# Mutating a minibinder against a toprim domain-containing protein

The target is a toprim domain-containing protein from Enterobacteriaceae.

Target sequence: FDPHYDSGSSTWTLGVAEGIENALSVVEATSTPCWAASSAWCLENVTVPDFLLPPPDVNSINFYIWAAKDIANSQGTRAGIEAAQRLQSRMVEFLAKRYPASKLTIEVFEPAQDIPDGKKGIDWNDVLQLTGQDGFPIHWAPECLNQL

Starting binder sequence: MDFLVTAPSREKAVELAAKIALAIAEYNGERAKKGAKGIAVSFFVIEGEKLYIRIRSSSDEVYEENMAGAEKIIRDKMKEVGISLSNLKIKKN

Backbone model:
């Protein structure tokens, strides 16, 4: 799916997730574009080709990173969420440099559900099956910020 | 838990956000190695010179620990970037 540009609000939106099933679950539940990365490493290294980037005068940029919730691996780390946060850091710098006047919303989403006993994790395909679209937190950020 | 930082420039707000994201990733890695049940998850909005930060905990069991860890990271990175702590507003949810 291409990044979405709403010319009325001058808003550009793109999501990324690890794995095709998770990306399709995000698209189905939120109606926002979501790219699939084949691994945590690929997710961390996602780049947007120039012809898909926002127009120069874009008002608002939304970049969503849909991280799965996994138990720690044999090294004691949660590679998926760490990769998502490294991507968040890199994309903040990249987008802010290219779009110095735009509002930037750069969010890592993680499933709210606890990992079920005996499972190694919960991903966005699981969330879709458990809750339908209600478990996808796409509208949380604006409401939170208005309270400050 | 929500934070608002009014930076002296947008460039400083951006620098702060990038450093916080990396520091939270390191924090999460260290806590996972110690067997912590949940991690801190961050989201950012940059509007002008303002950086809005929401920190969530992936498990309610460790919510207070994660909020304390994230707040310390935010304060430390503000100092590192050269943003006075007087520019920090905090709202608990």
């Amino acid at each position: 799916f291409d990044p979405h540009y709403d010319s009325g609000s001058s808003t550009w939106t793109l999501g990324v997730a690890e794995g095709i099933e998770n990306a399709l679950s995000v698209v189905e539940a939120t109606s926002t574009p979501c790219w699939a990365a084949s691994s945590a490493w690929c997710l961390e290294n996602v780049t947007v080709p120039d012809f898909l980037l926002p127009p120069p005068d874009v008002n608002s940029i939304n970049f969503y990173i849909w991280a799965a919730k996994d138990i720690a691996n044999s090294q004691g780390t949660r590679a998926g969420i760490e990769a998502a946060q490294r991507l968040q850091s890199r994309m903040v710098e990249f987008l802010a440099k290219r779009y110095p006047a735009s509002k930037l919303t750069i969010e890592v989403f993680e499933p709210a559900q606890d990992i079920p006993d005996g499972k190694k994790g919960i991903d966005w395909n699981d969330v879709l099956q458990l809750t339908g679209q209600d478990g996808f937190p796409i509208h949380w950020a604006p409401e939170c910020l208005n309270q400050l | 838990m929500d934070f608002l930082v009014t930076a002296p420039s947008r460039e400083k707000a951006v620098e702060l956000a990038a450093k916080i994201a990396l520091a939270i990733a390191e924090y999460n890695g260290e806590r996972a190695k110690k067997g912590a049940k949940g991690i801190a998850v961050s989201f950012f909005v940059i509007e002008g010179e303002k950086l809005y930060i929401r920190i969530r905990s992936s498990s309610d069991e460790v919510y207070e620990e994660n909020m304390a860890g994230a707040e310390k990271i935010i304060r430390d990175k503000m100092k590192e970037v050269g943003i006075s702590l007087s520019n920090l507003k905090i709202k608990k949810n």

All structures and effects on binding described here are computed predictions, not measurements.

## V14->L and S42->V

Does the binder attach better after V14->L and S42->V? No, it is predicted to attach far less well, so the starting sequence remains the working design.

Binder S42 hydrogen-bonds to target Q88, whereas valine only grazes it. Binder V14 rests against target V92, E93 and A96, but leucine keeps only A96. Either the missing hydroxyl or the bulkier helix residue could be responsible.

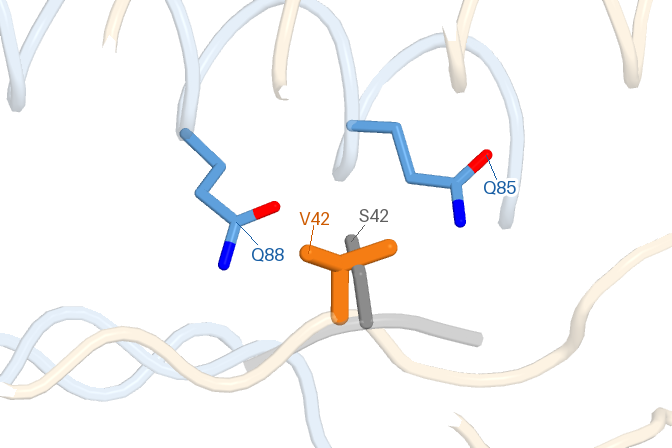
S42->V beside target Q85 and Q88, with the old side chain gray, the new one orange and target residues blue. Each close-up shows one of several predicted models, with close polar atoms joined by dashes; a bond that most other predictions lack is treated as absent in the text.

## K91->N

Does the K91->N variant hold the target more tightly? Seemingly not; its modelled grip stays similar, and K91 is kept.

The shorter asparagine gives up lysine's hydrogen bond to target Q147 but still touches target L148, suggesting that this bond contributes little.

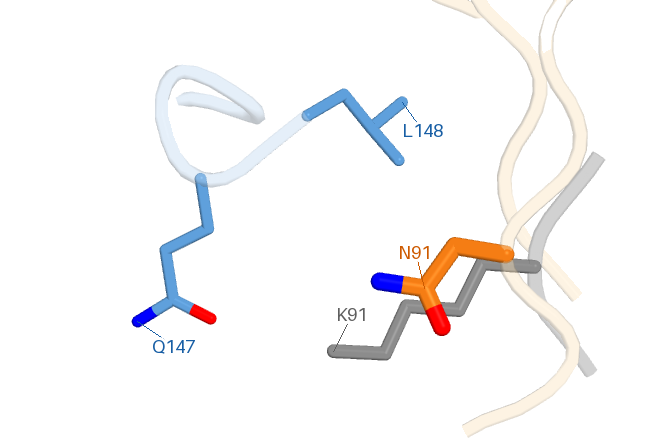
K91->N with target Q147 and L148.

## A25->K and F43->A

What are A25->K and F43->A likely to do to binding? The prediction is a large loss, and neither is carried forward.

Binder F43 lies against target E107 and L145, while alanine reaches only E107. Binder A25 skims target E82 and Q85, where lysine finds no lasting partner. The whole binder shifts, and its first helix loses contacts with target S89, V92 and E93. A cavity at 43 or a poorly accommodated lysine at 25 might cause this.

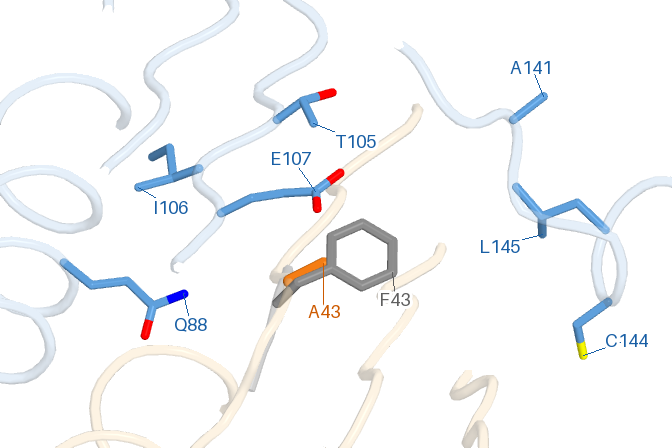
F43->A with nearby target residues including T105, E107 and L145.

## R10->L and K33->V

How would R10->L and K33->V change the interaction? It is expected to stay much the same, so the working design stands.

Leucine cannot make R10's hydrogen bonds to the target backbone at Y99, P100 and S102, though it still meets P100. Binder position 33 bonds to target G76 through its backbone, which valine does too while also nestling against G76. The arginine's bonds look dispensable, unless valine offsets their loss.

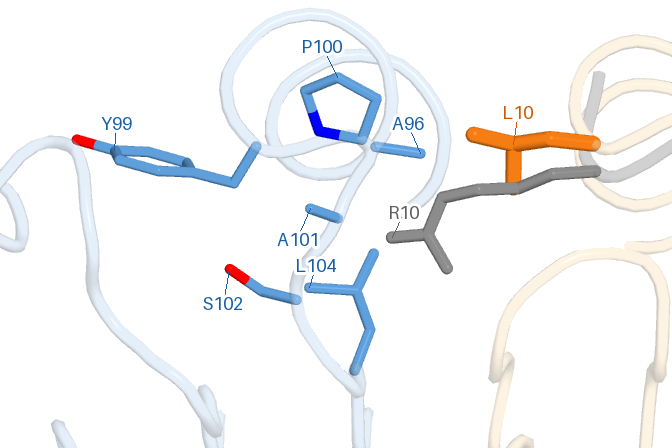
R10->L with target residues including Y99, P100 and S102.

## A21->T

Should A21->T be avoided? Yes, predicted binding drops, and alanine stays.

Binder A21 sits on the first helix, against Q88 and S89 of a target helix. Threonine also touches target Q85, but neighbouring binder L22 loses target R86. A branched side chain may be too bulky where these helices meet.

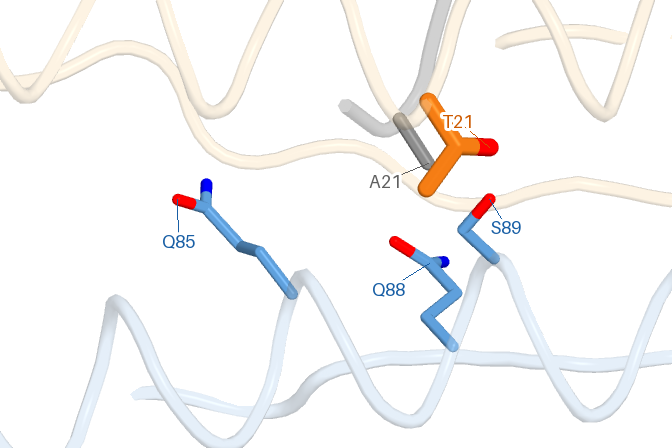
A21->T facing target Q85, Q88 and S89.

## K33->Q and K91->R

How do K33->Q and K91->R affect the thermodynamic favourability of binding? As computed, it is essentially unaffected, and neither is adopted.

Binder Q33 preserves the backbone bond to target G76 and leans on that residue. Binder R91 keeps the hydrogen bond to target Q147, now lying against it instead of L148. Both long, polar replacements seem to do the lysines' jobs.

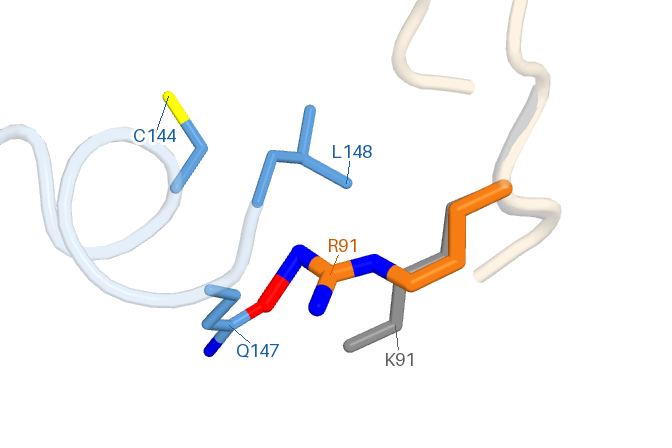
K91->R near target C144, Q147 and L148.

## A36->E and I39->S

After A36->E and I39->S, does the binder attach better than before? Yes, it is predicted to attach far better, and this variant becomes the working design.

In a binder loop, hydrophobic I39 presses against target I81 and the charged R78 and E110. Serine instead hydrogen-bonds to both charged residues, plausibly a better match for this polar patch. Binder position 36 loses its backbone bond to target R78, but binder G38 picks one up, and binder S42 gains a backbone pairing with target V108. The contacts point toward serine, although neither mutation is tested alone.

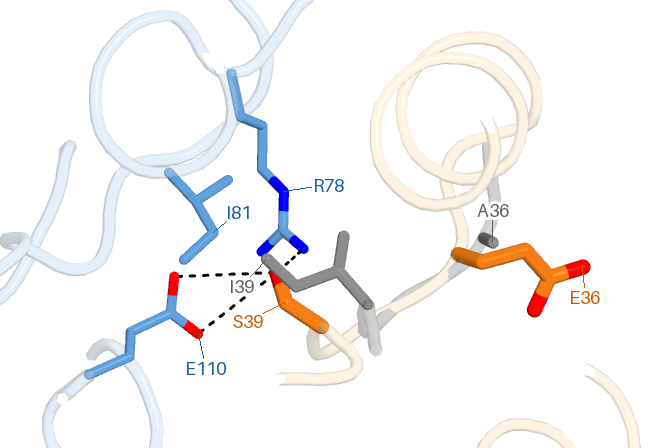
I39->S and A36->E with target R78, I81 and E110.

## I46->G and R56->D

Does the variant with I46->G and R56->D hold on more tightly? Seemingly not; its predicted grip loosens greatly, and both mutations are dropped.

Binder position 46 still pairs with the backbone of target L104, but glycine may make the strand too flexible. Aspartate at 56 ends the salt bridge to target E107 and might repel that acidic residue. Binder S39 also loses its bond to target E110. The two mutations' shares cannot be separated here.

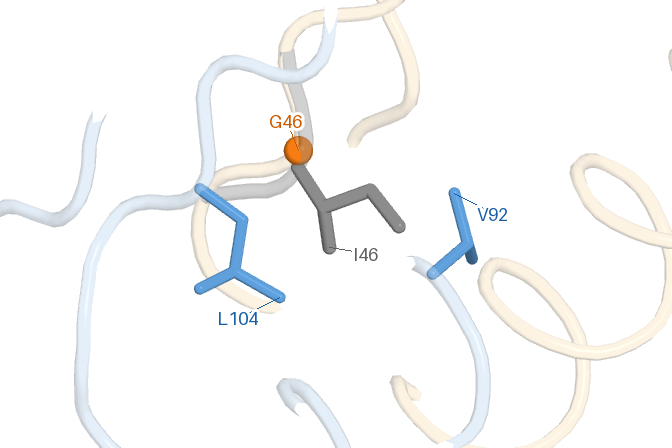
I46->G beside target V92 and L104.

## R56->L

What is R56->L likely to do to binding? Next to nothing, by prediction, so R56 stays.

Leucine also removes the salt bridge to target E107 and makes no stable contact of its own. Losing that bridge therefore seems insufficient to explain the previous variant, leaving the glycine, the added negative charge or both as likelier causes.

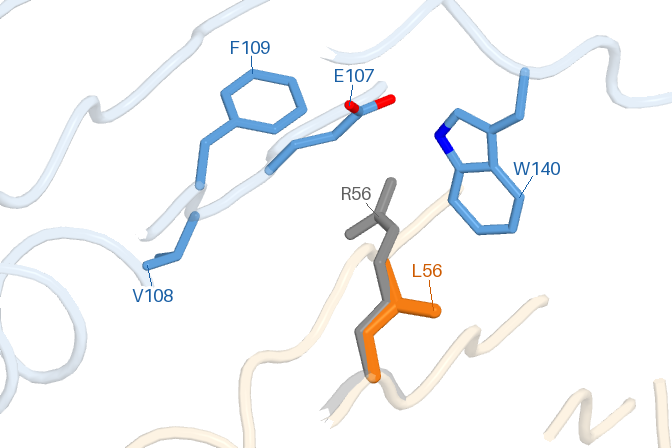
R56->L with target E107, V108, F109 and W140.

## A21->S and F43->K

How would A21->S and F43->K change the interaction? They are predicted to strengthen it, and both join the working design.

Binder S21 keeps alanine's fit against target Q88 and S89 while adding hydrogen bonds to Q88 and the backbone of Q85. It offers a hydroxyl without threonine's extra methyl group. Binder K43 gives up phenylalanine's contact with target T105 but stays alongside E107, whose charge it complements. Either mutation, or both, may supply the gain.

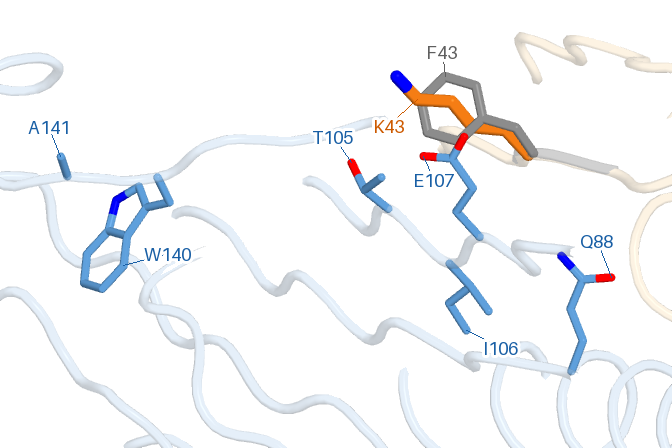
F43->K with target residues including T105, E107 and W140.

## A68->S

Should A68->S be avoided? Not necessarily; it is neutral as modelled, though it is not kept.

Position 68 lies on the binder's second helix, and neither residue there steadily engages the target, so the hydroxyl presumably has nothing to offer the interface.

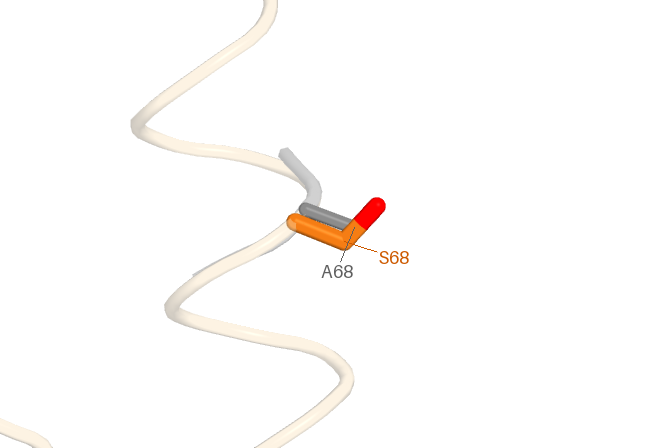
A68->S, with no target residue near enough to draw.

## V45->Y

How is the favourability of binding affected by V45->Y? It is predicted to hold about level, and the working design keeps valine.

On the binder's second strand, V45 touches target K103 and T105. Tyrosine exchanges T105 for target C144, while binder K43 takes up contact with T105. The ring appears to rearrange contacts without a net benefit.

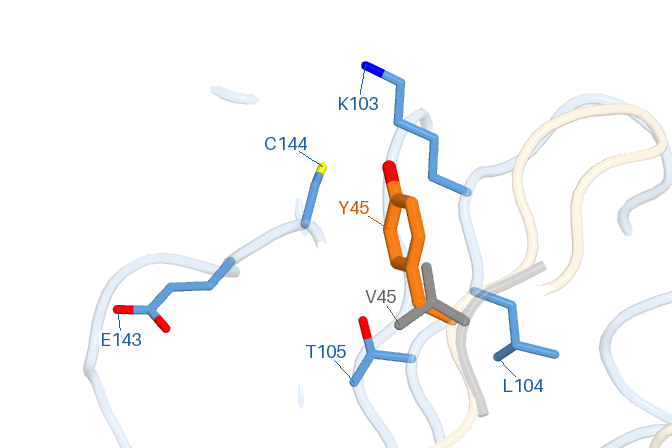
V45->Y with target residues including K103, T105 and C144.

## E36->N

Does the binder attach better after E36->N? No, it is expected to attach about as before, and E36 remains.

Both loop residues only brush target R78. Glutamate's charge thus seems unnecessary, which fits, without proving, the idea that S39 drives the earlier gain.

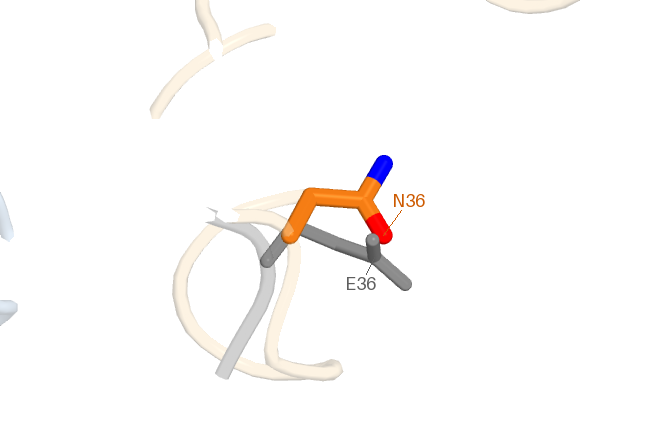
E36->N, with no target residue close enough to show.

## K37->R and V41->K

Does the variant with K37->R and V41->K grip the target more tightly? Seemingly not; its computed hold is similar, and the working design is unchanged.

Binder K41 keeps valine's contact with target V108 and forms a salt bridge with target E110. However, binder S39 loses its hydrogen bonds to target R78 and E110, and binder positions 37 and 40 lose backbone bonds to target R78 and Q85, respectively. The new bridge may merely displace existing bonds.

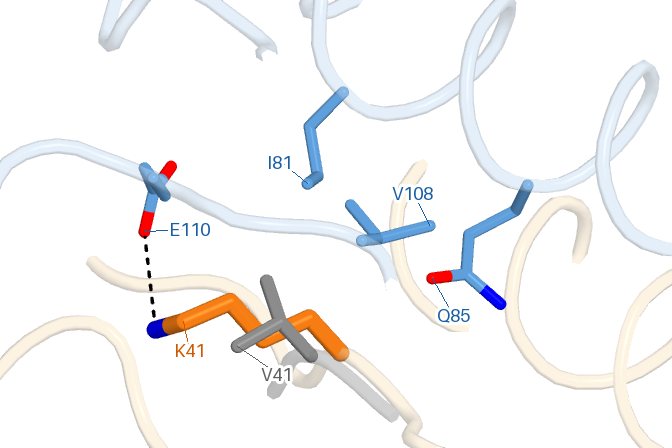
V41->K with target I81, Q85, V108 and E110.

## L22->Y

What is L22->Y likely to do to binding? Little change is predicted, so leucine is retained.

Tyrosine lies against target R86 and S89 just as leucine does, and binder G38 regains its backbone bond to target R78. This helix position apparently has room for a ring but draws no advantage from it.

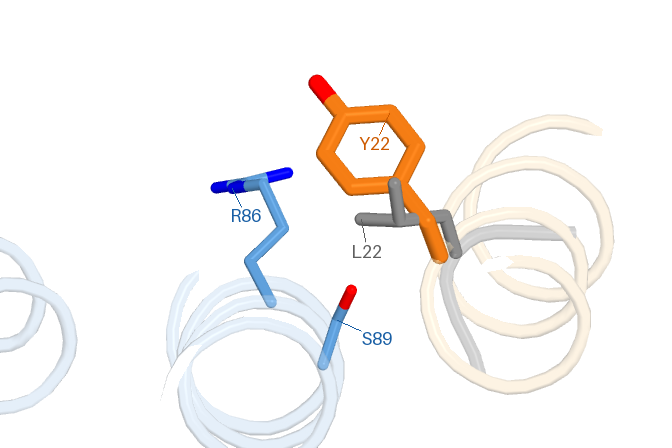
L22->Y against target R86 and S89.

## R31->M

How would R31->M change the interaction? As modelled, it would strengthen it, and M31 enters the working design.

Neither residue at this position in the binder's first helix has a lasting target contact. Elsewhere, binder R54 gains a hydrogen bond to the backbone of target A141, and binder R56 loses its salt bridge to target E107. These contacts do not clearly explain the gain.

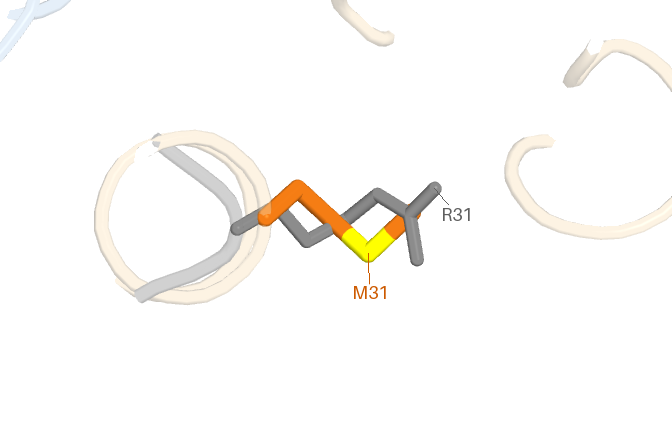
R31->M, with no target residue within drawing range.

## What this target wants from a binder

The best design carries A21->S, R31->M, A36->E, I39->S and F43->K, and is predicted to bind far better than the start, with a confidently modelled interface.

Final binder sequence: MDFLVTAPSREKAVELAAKISLAIAEYNGEMAKKGEKGSAVSKFVIEGEKLYIRIRSSSDEVYEENMAGAEKIIRDKMKEVGISLSNLKIKKN

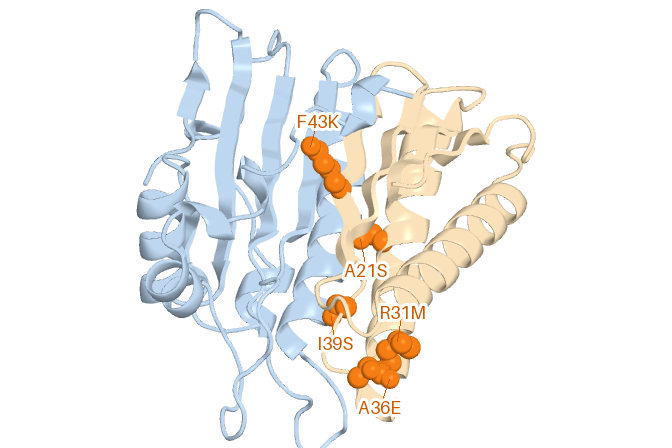
The whole final complex, with the target pale blue, the binder pale orange and side chains that differ from the start as orange spheres.

The modelled interface rests on a binder strand, helix and loop. In the strand, S42, F44 and I46 pair backbone to backbone with target V108, I106 and L104. The helix, through V14, A17, A18, S21 and L22, covers the target helix from Q85 to A96. The loop meets target R78 and E110.

The predictions favor small hydrogen-bonding side chains facing the target's polar residues: serine at binder position 39 for R78 and E110, and at 21 and 42 for Q85 and Q88. They also favor lysine at 43, opposite target E107. Each of these preferences comes from paired mutations, whereas methionine at 31 helps on its own, for unclear reasons.

The predictions argue against threonine at binder position 21 and against three combinations: V14->L with S42->V, A25->K with F43->A, and I46->G with R56->D. By inference, avoid crowding the small residues of the helix face or stripping the pairing strand of its side chains. Larger rings at 22 or 45 bring no predicted benefit, nor does a new salt bridge that comes at the cost of existing hydrogen bonds.